# Nanobody substitutions against photosystem II extrinsic protein V

The target is photosystem II extrinsic protein V from Cyanothece sp.: AQLDATTRTVALNDQGKNITLSRRQVEDGQRLFNEACASCHAGGITKTNPSLDLSPETLALATPRRDSVAGLVDYMKDPTTYDGEDSIAEIHPSIKSADIYPKMRNLSEQDLTAIAGYILVQPKVQGEKWGGGKIYF

The starting nanobody, numbered sequentially along its chain: EVQLVESGGGLVQPGGSLTLSCAASGFTVIPDLMAWYRQAPGKKRELVAYISAGGAAIYMKSVKGRFTISRDNAKNSVYLQMNSLRAEDTAVYYCAAFFFEDGDLYWGQGTLVTVSS

All structures and binding outcomes here are computed predictions, not measurements.

## Step 1: p.Ser52His + p.Gly103Thr

In the starting baseline, CDR2 Ser52 rests on target Ile91, and the backbone of CDR3 Gly103 hydrogen-bonds to target Lys47. The variant is predicted to bind far worse and is dropped. It has no reliable pose. Either larger side chain might crowd the interface, but their effects cannot be separated.

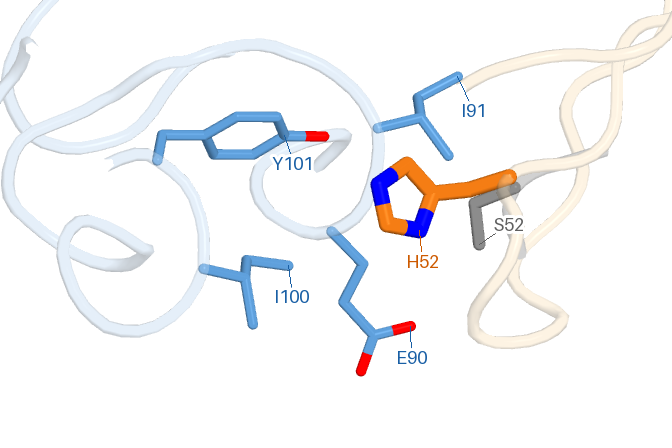
p.Ser52His, with the old side chain gray, the new one orange, and target Glu90, Ile91, Ile100 and Tyr101 blue. Here and below, any dashes link polar atoms that lie close in one sampled model; a bond that most other predictions lack is treated as absent in the text.

## Step 2: p.Phe100Ile + p.Glu101Tyr

In CDR3, Phe100 lies against target Pro93 and Tyr101 and makes a backbone hydrogen bond to target Ser39, while Glu101 makes one to target Lys103. The prediction is that this is probably a slightly better binder, and it becomes the baseline.

Ile100 keeps the phenylalanine's contacts. The new tyrosine covers target Tyr101, Pro102 and Lys103, hydrogen-bonding to the backbone of the first and last. Elsewhere, binder Tyr50 gains a bond to the target's Thr48 backbone, while some packing against target Lys47 and Asn49 goes. The ring's wider contact plausibly supplies the gain, though it is not tested alone.

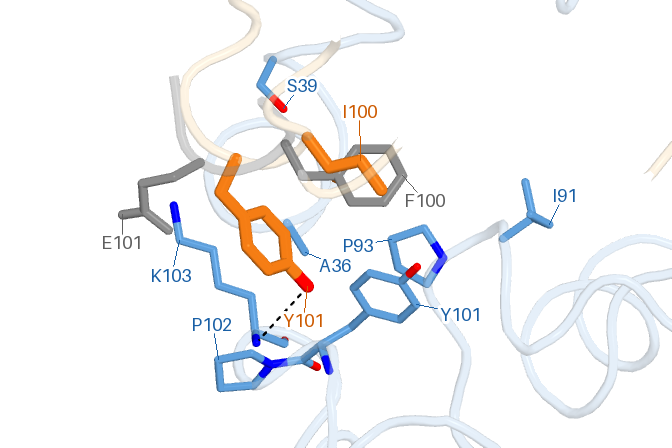
p.Phe100Ile + p.Glu101Tyr beside target Ser39, Pro93, Tyr101, Pro102 and Lys103.

## Step 3: p.Tyr101Asp

Aspartate replaces the binder tyrosine lying along target residues 101 to 103. Predicted affinity goes down, so the tyrosine stays. Asp101 keeps only a backbone hydrogen bond to target Lys103, and binder Tyr50 lets go of target Thr48. A new salt bridge from binder Lys61 to target Glu85 apparently cannot compensate. Despite its lysine, this target patch seems to prefer a broad ring to a negative charge.

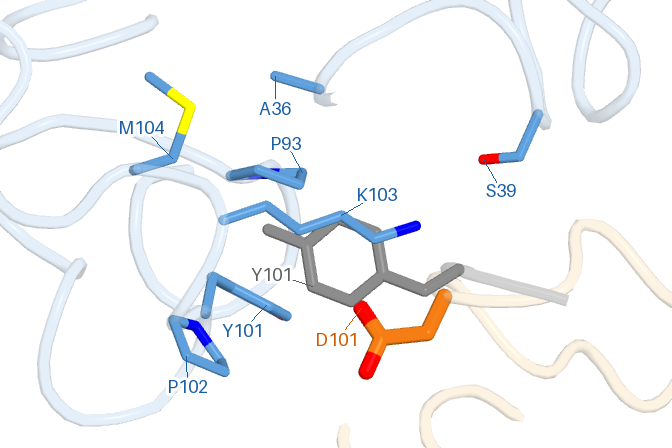
p.Tyr101Asp with target Tyr101, Pro102, Lys103 and Met104.

## Step 4: p.Phe99His

CDR3 Phe99 makes no persistent contact with the target. The substitution seems to help predicted binding and joins the baseline. His99 makes no persistent contact either, so the contacts do not explain the gain.

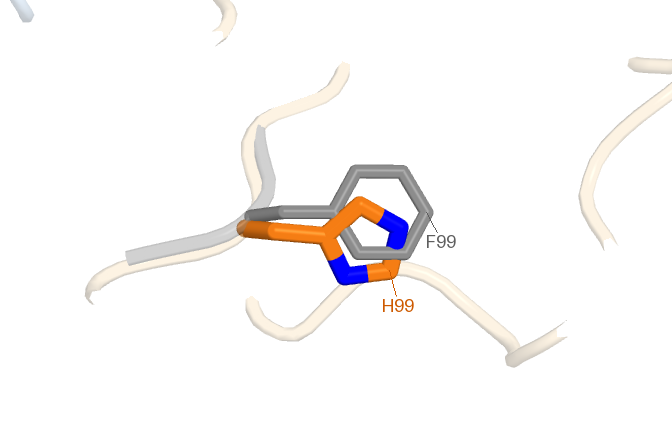
p.Phe99His, with no target residue near enough to draw.

## Step 5: p.Tyr50Gln + p.Ile100Trp + p.Gly103Thr

CDR2 Tyr50 hydrogen-bonds to target Thr48 and leans on both it and Ile91. In CDR3, Ile100 meets target Ser39, Pro93 and Tyr101, and Gly103 bonds to target Lys47. This variant is expected to bind far worse, and the baseline stands. No trustworthy complex emerges, and with three contact positions altered, none can be singled out.

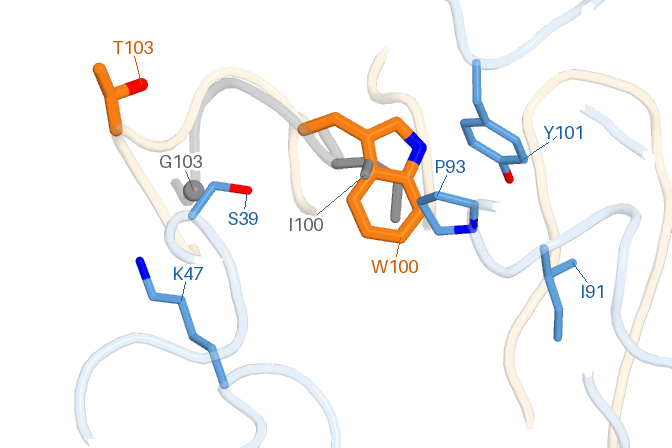
p.Ile100Trp + p.Gly103Thr among target Ser39, Lys47, Ile91, Pro93 and Tyr101.

## Step 6: p.Tyr50Leu + p.Ile58His + p.Gly103Trp

In CDR2, Tyr50 spans target Thr48 and Ile91, and Ile58 sits against target Thr81, Ile88 and Ile91. Binder Gly103 has its backbone bond to target Lys47. As modelled, this is probably a neutral change, and it is not kept.

Leu50 only grazes target Ile91, which is also the sole partner left to His58. Trp103 preserves the backbone bond and adds packing against target Ala38, Ser39 and Ala42, so glycine is not essential here. Framework Lys44 and Arg45 reach target Tyr136 and Phe137, although Lys44 also approaches the target's like-charged Lys134. Gains and losses may cancel.

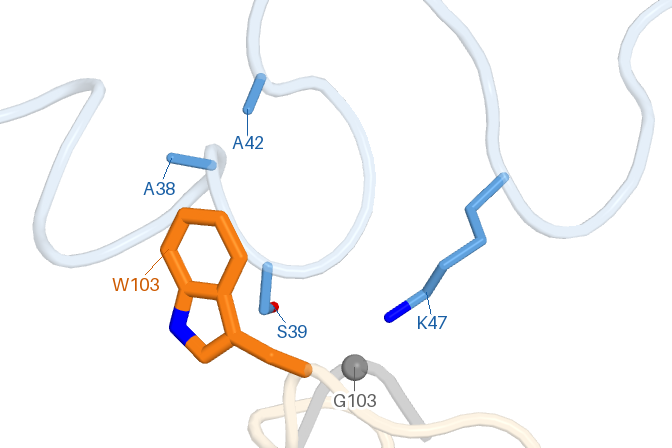
p.Gly103Trp beside target Ala38, Ser39, Ala42 and Lys47.

## Step 7: p.Leu33Trp

CDR1 Leu33 touches target Ile91. Computed affinity is about level, so the baseline keeps leucine. Trp33 covers target Thr48 and Ile91 and hydrogen-bonds to the latter's backbone. Binder Asp32, Ser52 and Tyr101 also gain packing, but binder Tyr50 loses its hold on Thr48. The indole may simply trade one set of contacts for another.

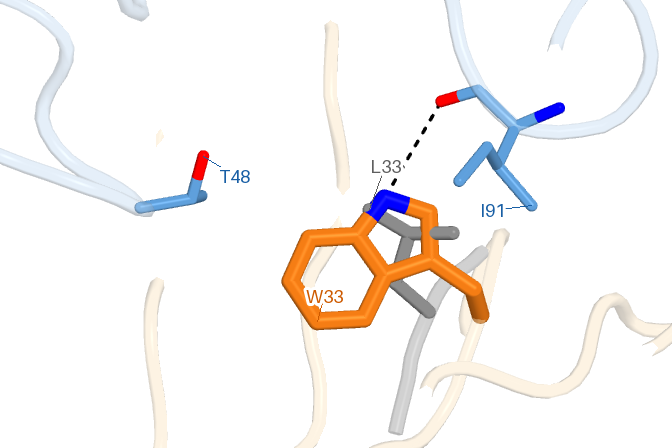
p.Leu33Trp with target Thr48 and Ile91.

## Step 8: p.Ala56Ser

CDR2 Ala56 rests against target Glu90. The substitution looks neutral for predicted binding and is left behind. Ser56 keeps that packing and adds a hydrogen bond to the glutamate, while binder Tyr37 and Ile58 lose packing against target Thr48 and Ile91, respectively. The new bond may be worth little more than the bonds to water it replaces.

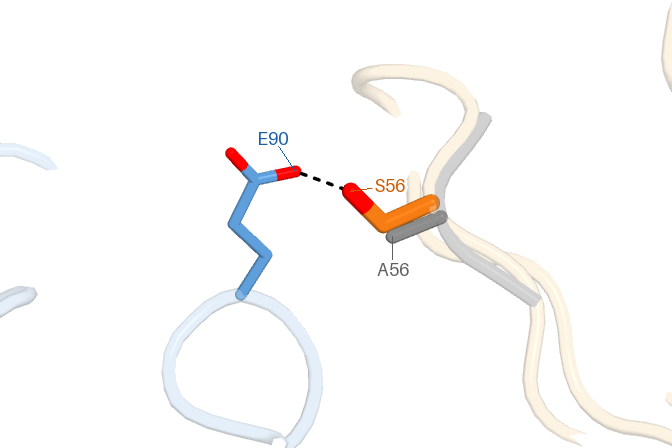
p.Ala56Ser next to target Glu90.

## Step 9: p.Ser52Gln + p.Gly54Val + p.Gly103Thr

In CDR2, Ser52 brushes target Glu90 and Ile91, and Gly54 just reaches Glu90. Binder Gly103 bonds to target Lys47. The variant is predicted to bind far worse and is discarded. It cannot be placed with confidence. Threonine at 103 is shared with steps 1 and 5, which suggests that its β-branch may not suit the loop, but other substitutions accompany it each time.

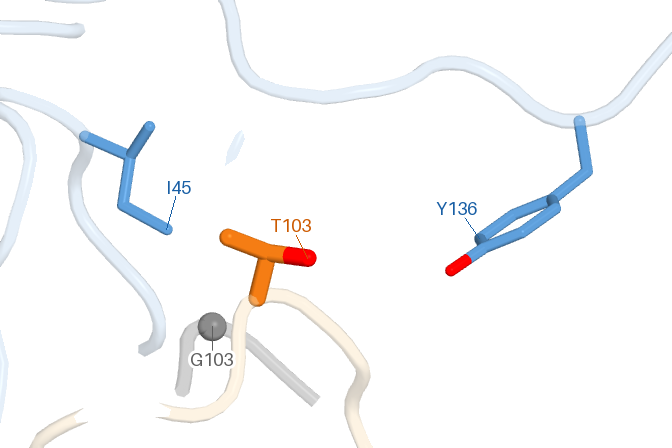
p.Gly103Thr near target Ile45 and Tyr136, with the old binder superposed on the new pose.

## Step 10: p.Ile100Leu + p.Tyr101Leu

Binder Ile100 contacts target Ser39, Pro93 and Tyr101, and the adjacent binder tyrosine covers target residues 101 to 103. By prediction this is probably a far worse binder, and the baseline is unchanged. Leu100 keeps the same partners, but Leu101 only skims target Ser39 and Lys103. Framework Lys44 picks up target Phe137. Losing the tyrosine's packing and hydrogen bonds is the likelier cause, though Leu100 may contribute.

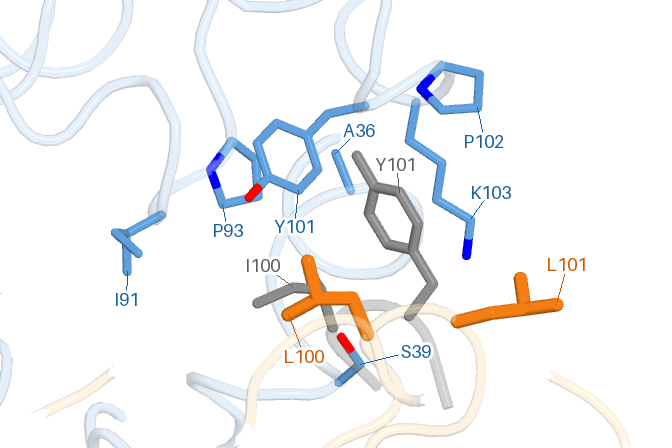
p.Ile100Leu + p.Tyr101Leu with target Ser39, Pro93, Tyr101, Pro102 and Lys103.

## Step 11: p.Tyr50Gln + p.Phe98Glu

Binder Tyr50 engages target Thr48 and Ile91, and CDR3 Phe98 lies against target Cys40 and Thr48. Predicted affinity falls sharply, so both rings stay. There is no dependable pose to inspect. Exchanging two aromatics for polar side chains plausibly strips packing from around Thr48 and may bury an unpaired charge.

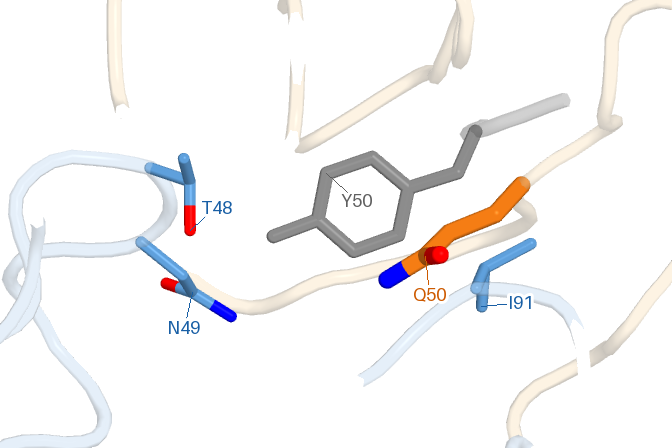
p.Tyr50Gln beside target Thr48, Asn49 and Ile91.

## Step 12: p.Ile100Phe + p.Tyr101Glu

This restores the starting residues where CDR3 contacts target Ser39, Pro93 and residues 101 to 103. The reversal seems to hurt modelled binding and is not adopted. Phe100 matches the isoleucine's contacts, but Glu101 retains only a backbone bond to target Lys103. Framework Lys44 gains target Tyr136 and Phe137, while framework Tyr37 loses packing against target Thr48. As in step 3, an acid appears a poor replacement for the ring.

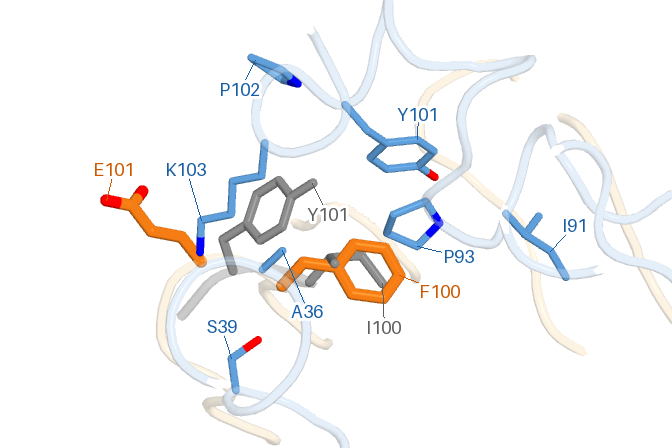
p.Ile100Phe + p.Tyr101Glu with target Ser39, Pro93, Tyr101, Pro102 and Lys103.

## Step 13: p.Ala56Tyr

Binder Ala56 presents a small side chain to target Glu90. The tyrosine variant is expected to bind about as well, and alanine remains. Tyr56 still touches Glu90 and hydrogen-bonds to the target's Ser87 backbone, while framework Lys44 meets target Ile135. Position 56 seems to offer room but little reward.

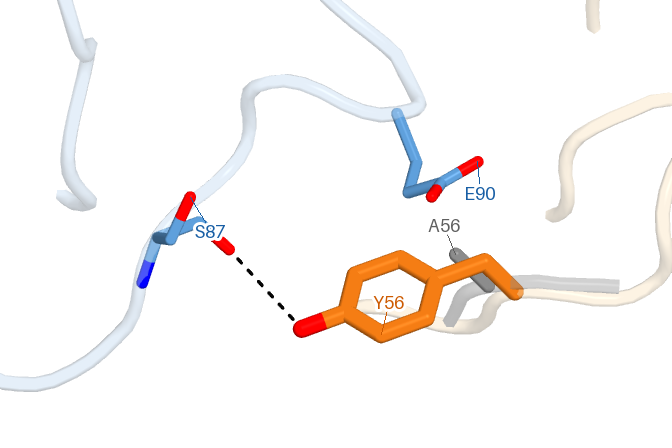
p.Ala56Tyr near target Ser87 and Glu90.

## Step 14: p.Tyr50Leu + p.Ser52Leu

Binder Tyr50 holds target Thr48 and Ile91, while binder Ser52 lightly touches target Glu90 and Ile91. As computed, this is probably a far worse binder, and it is set aside. No convincing pose results. Since Leu50 is tolerated in the step 6 combination, suspicion falls on bulk at 52, although Trp103 may have masked a cost there.

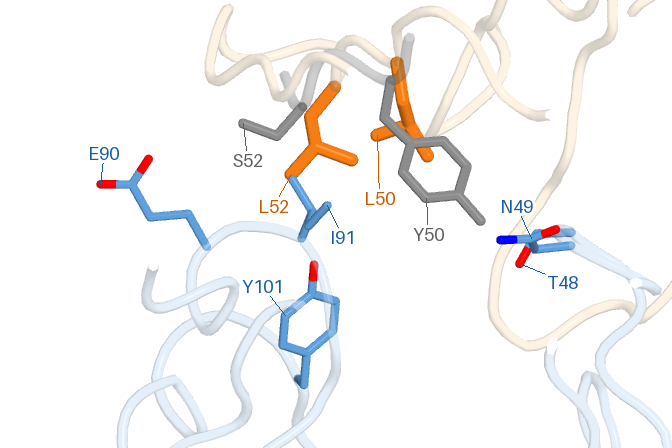
p.Tyr50Leu + p.Ser52Leu among target Thr48, Asn49, Glu90, Ile91 and Tyr101.

## Step 15: p.Val29Tyr + p.Ile30Pro + p.Leu33Trp

In CDR1, Val29 and Ile30 have no lasting target contact, and Leu33 touches target Ile91. Predicted affinity goes up, and all three substitutions enter the baseline.

Trp33 repeats its packing against target Thr48 and Ile91 and its bond to the Ile91 backbone. Binder Asp32, Ser52 and Tyr101 gain packing against target Tyr101, Glu90 and Pro93, respectively. Binder Tyr37 and Tyr50 lose theirs against Thr48, and Tyr50 also loses its hydrogen bond. Because Trp33 alone is neutral, the gain seems to need Tyr29, Pro30 or both. Neither steadily touches the target, so an effect on loop shape is possible but unproven.

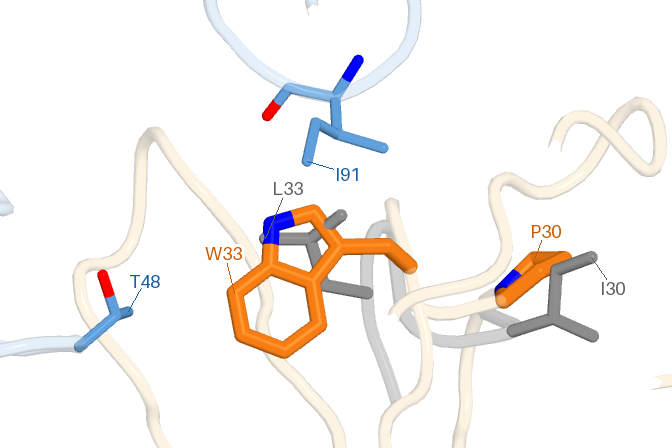
p.Ile30Pro + p.Leu33Trp with target Thr48 and Ile91.

## The final design and what the target favors

The best design carries p.Val29Tyr + p.Ile30Pro + p.Leu33Trp + p.Phe99His + p.Phe100Ile + p.Glu101Tyr. It has a confidently modelled interface and is predicted to bind far better than the start.

Its sequence: EVQLVESGGGLVQPGGSLTLSCAASGFTYPPDWMAWYRQAPGKKRELVAYISAGGAAIYMKSVKGRFTISRDNAKNSVYLQMNSLRAEDTAVYYCAAFHIYDGDLYWGQGTLVTVSS

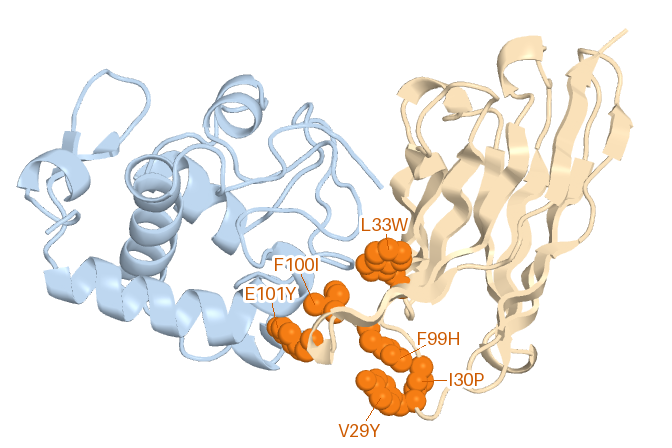
The final complex, with the target pale blue, the binder pale orange, and side chains that differ from the start as orange spheres.

The predictions most clearly favor tyrosine at binder position 101, packing and hydrogen-bonding along target residues 101 to 103. Beside it they favor a hydrophobic residue such as Ile100 against target Pro93, with CDR3 backbone bonds to target Ser39 and Lys47.

Around target Thr48 and Ile91, the favored design sets the aromatics Trp33, Tyr37, Tyr50 and Phe98, with Ile58 on target Ile88. Its small Ser52 and Ala56 meet target Glu90, and its Lys61 and Lys64 pair with target Asp83 and Asp86. His99 and the combined CDR1 substitutions are also favored, so residues without direct contacts deserve attention.

The predictions disfavor acids at binder position 101. They also disfavor combinations containing Leu101, Thr103, a larger residue at 52, or polar replacements for Tyr50 and Phe98, though none of these is tested alone. An extra hydrogen bond, as at position 56, need not improve predicted binding.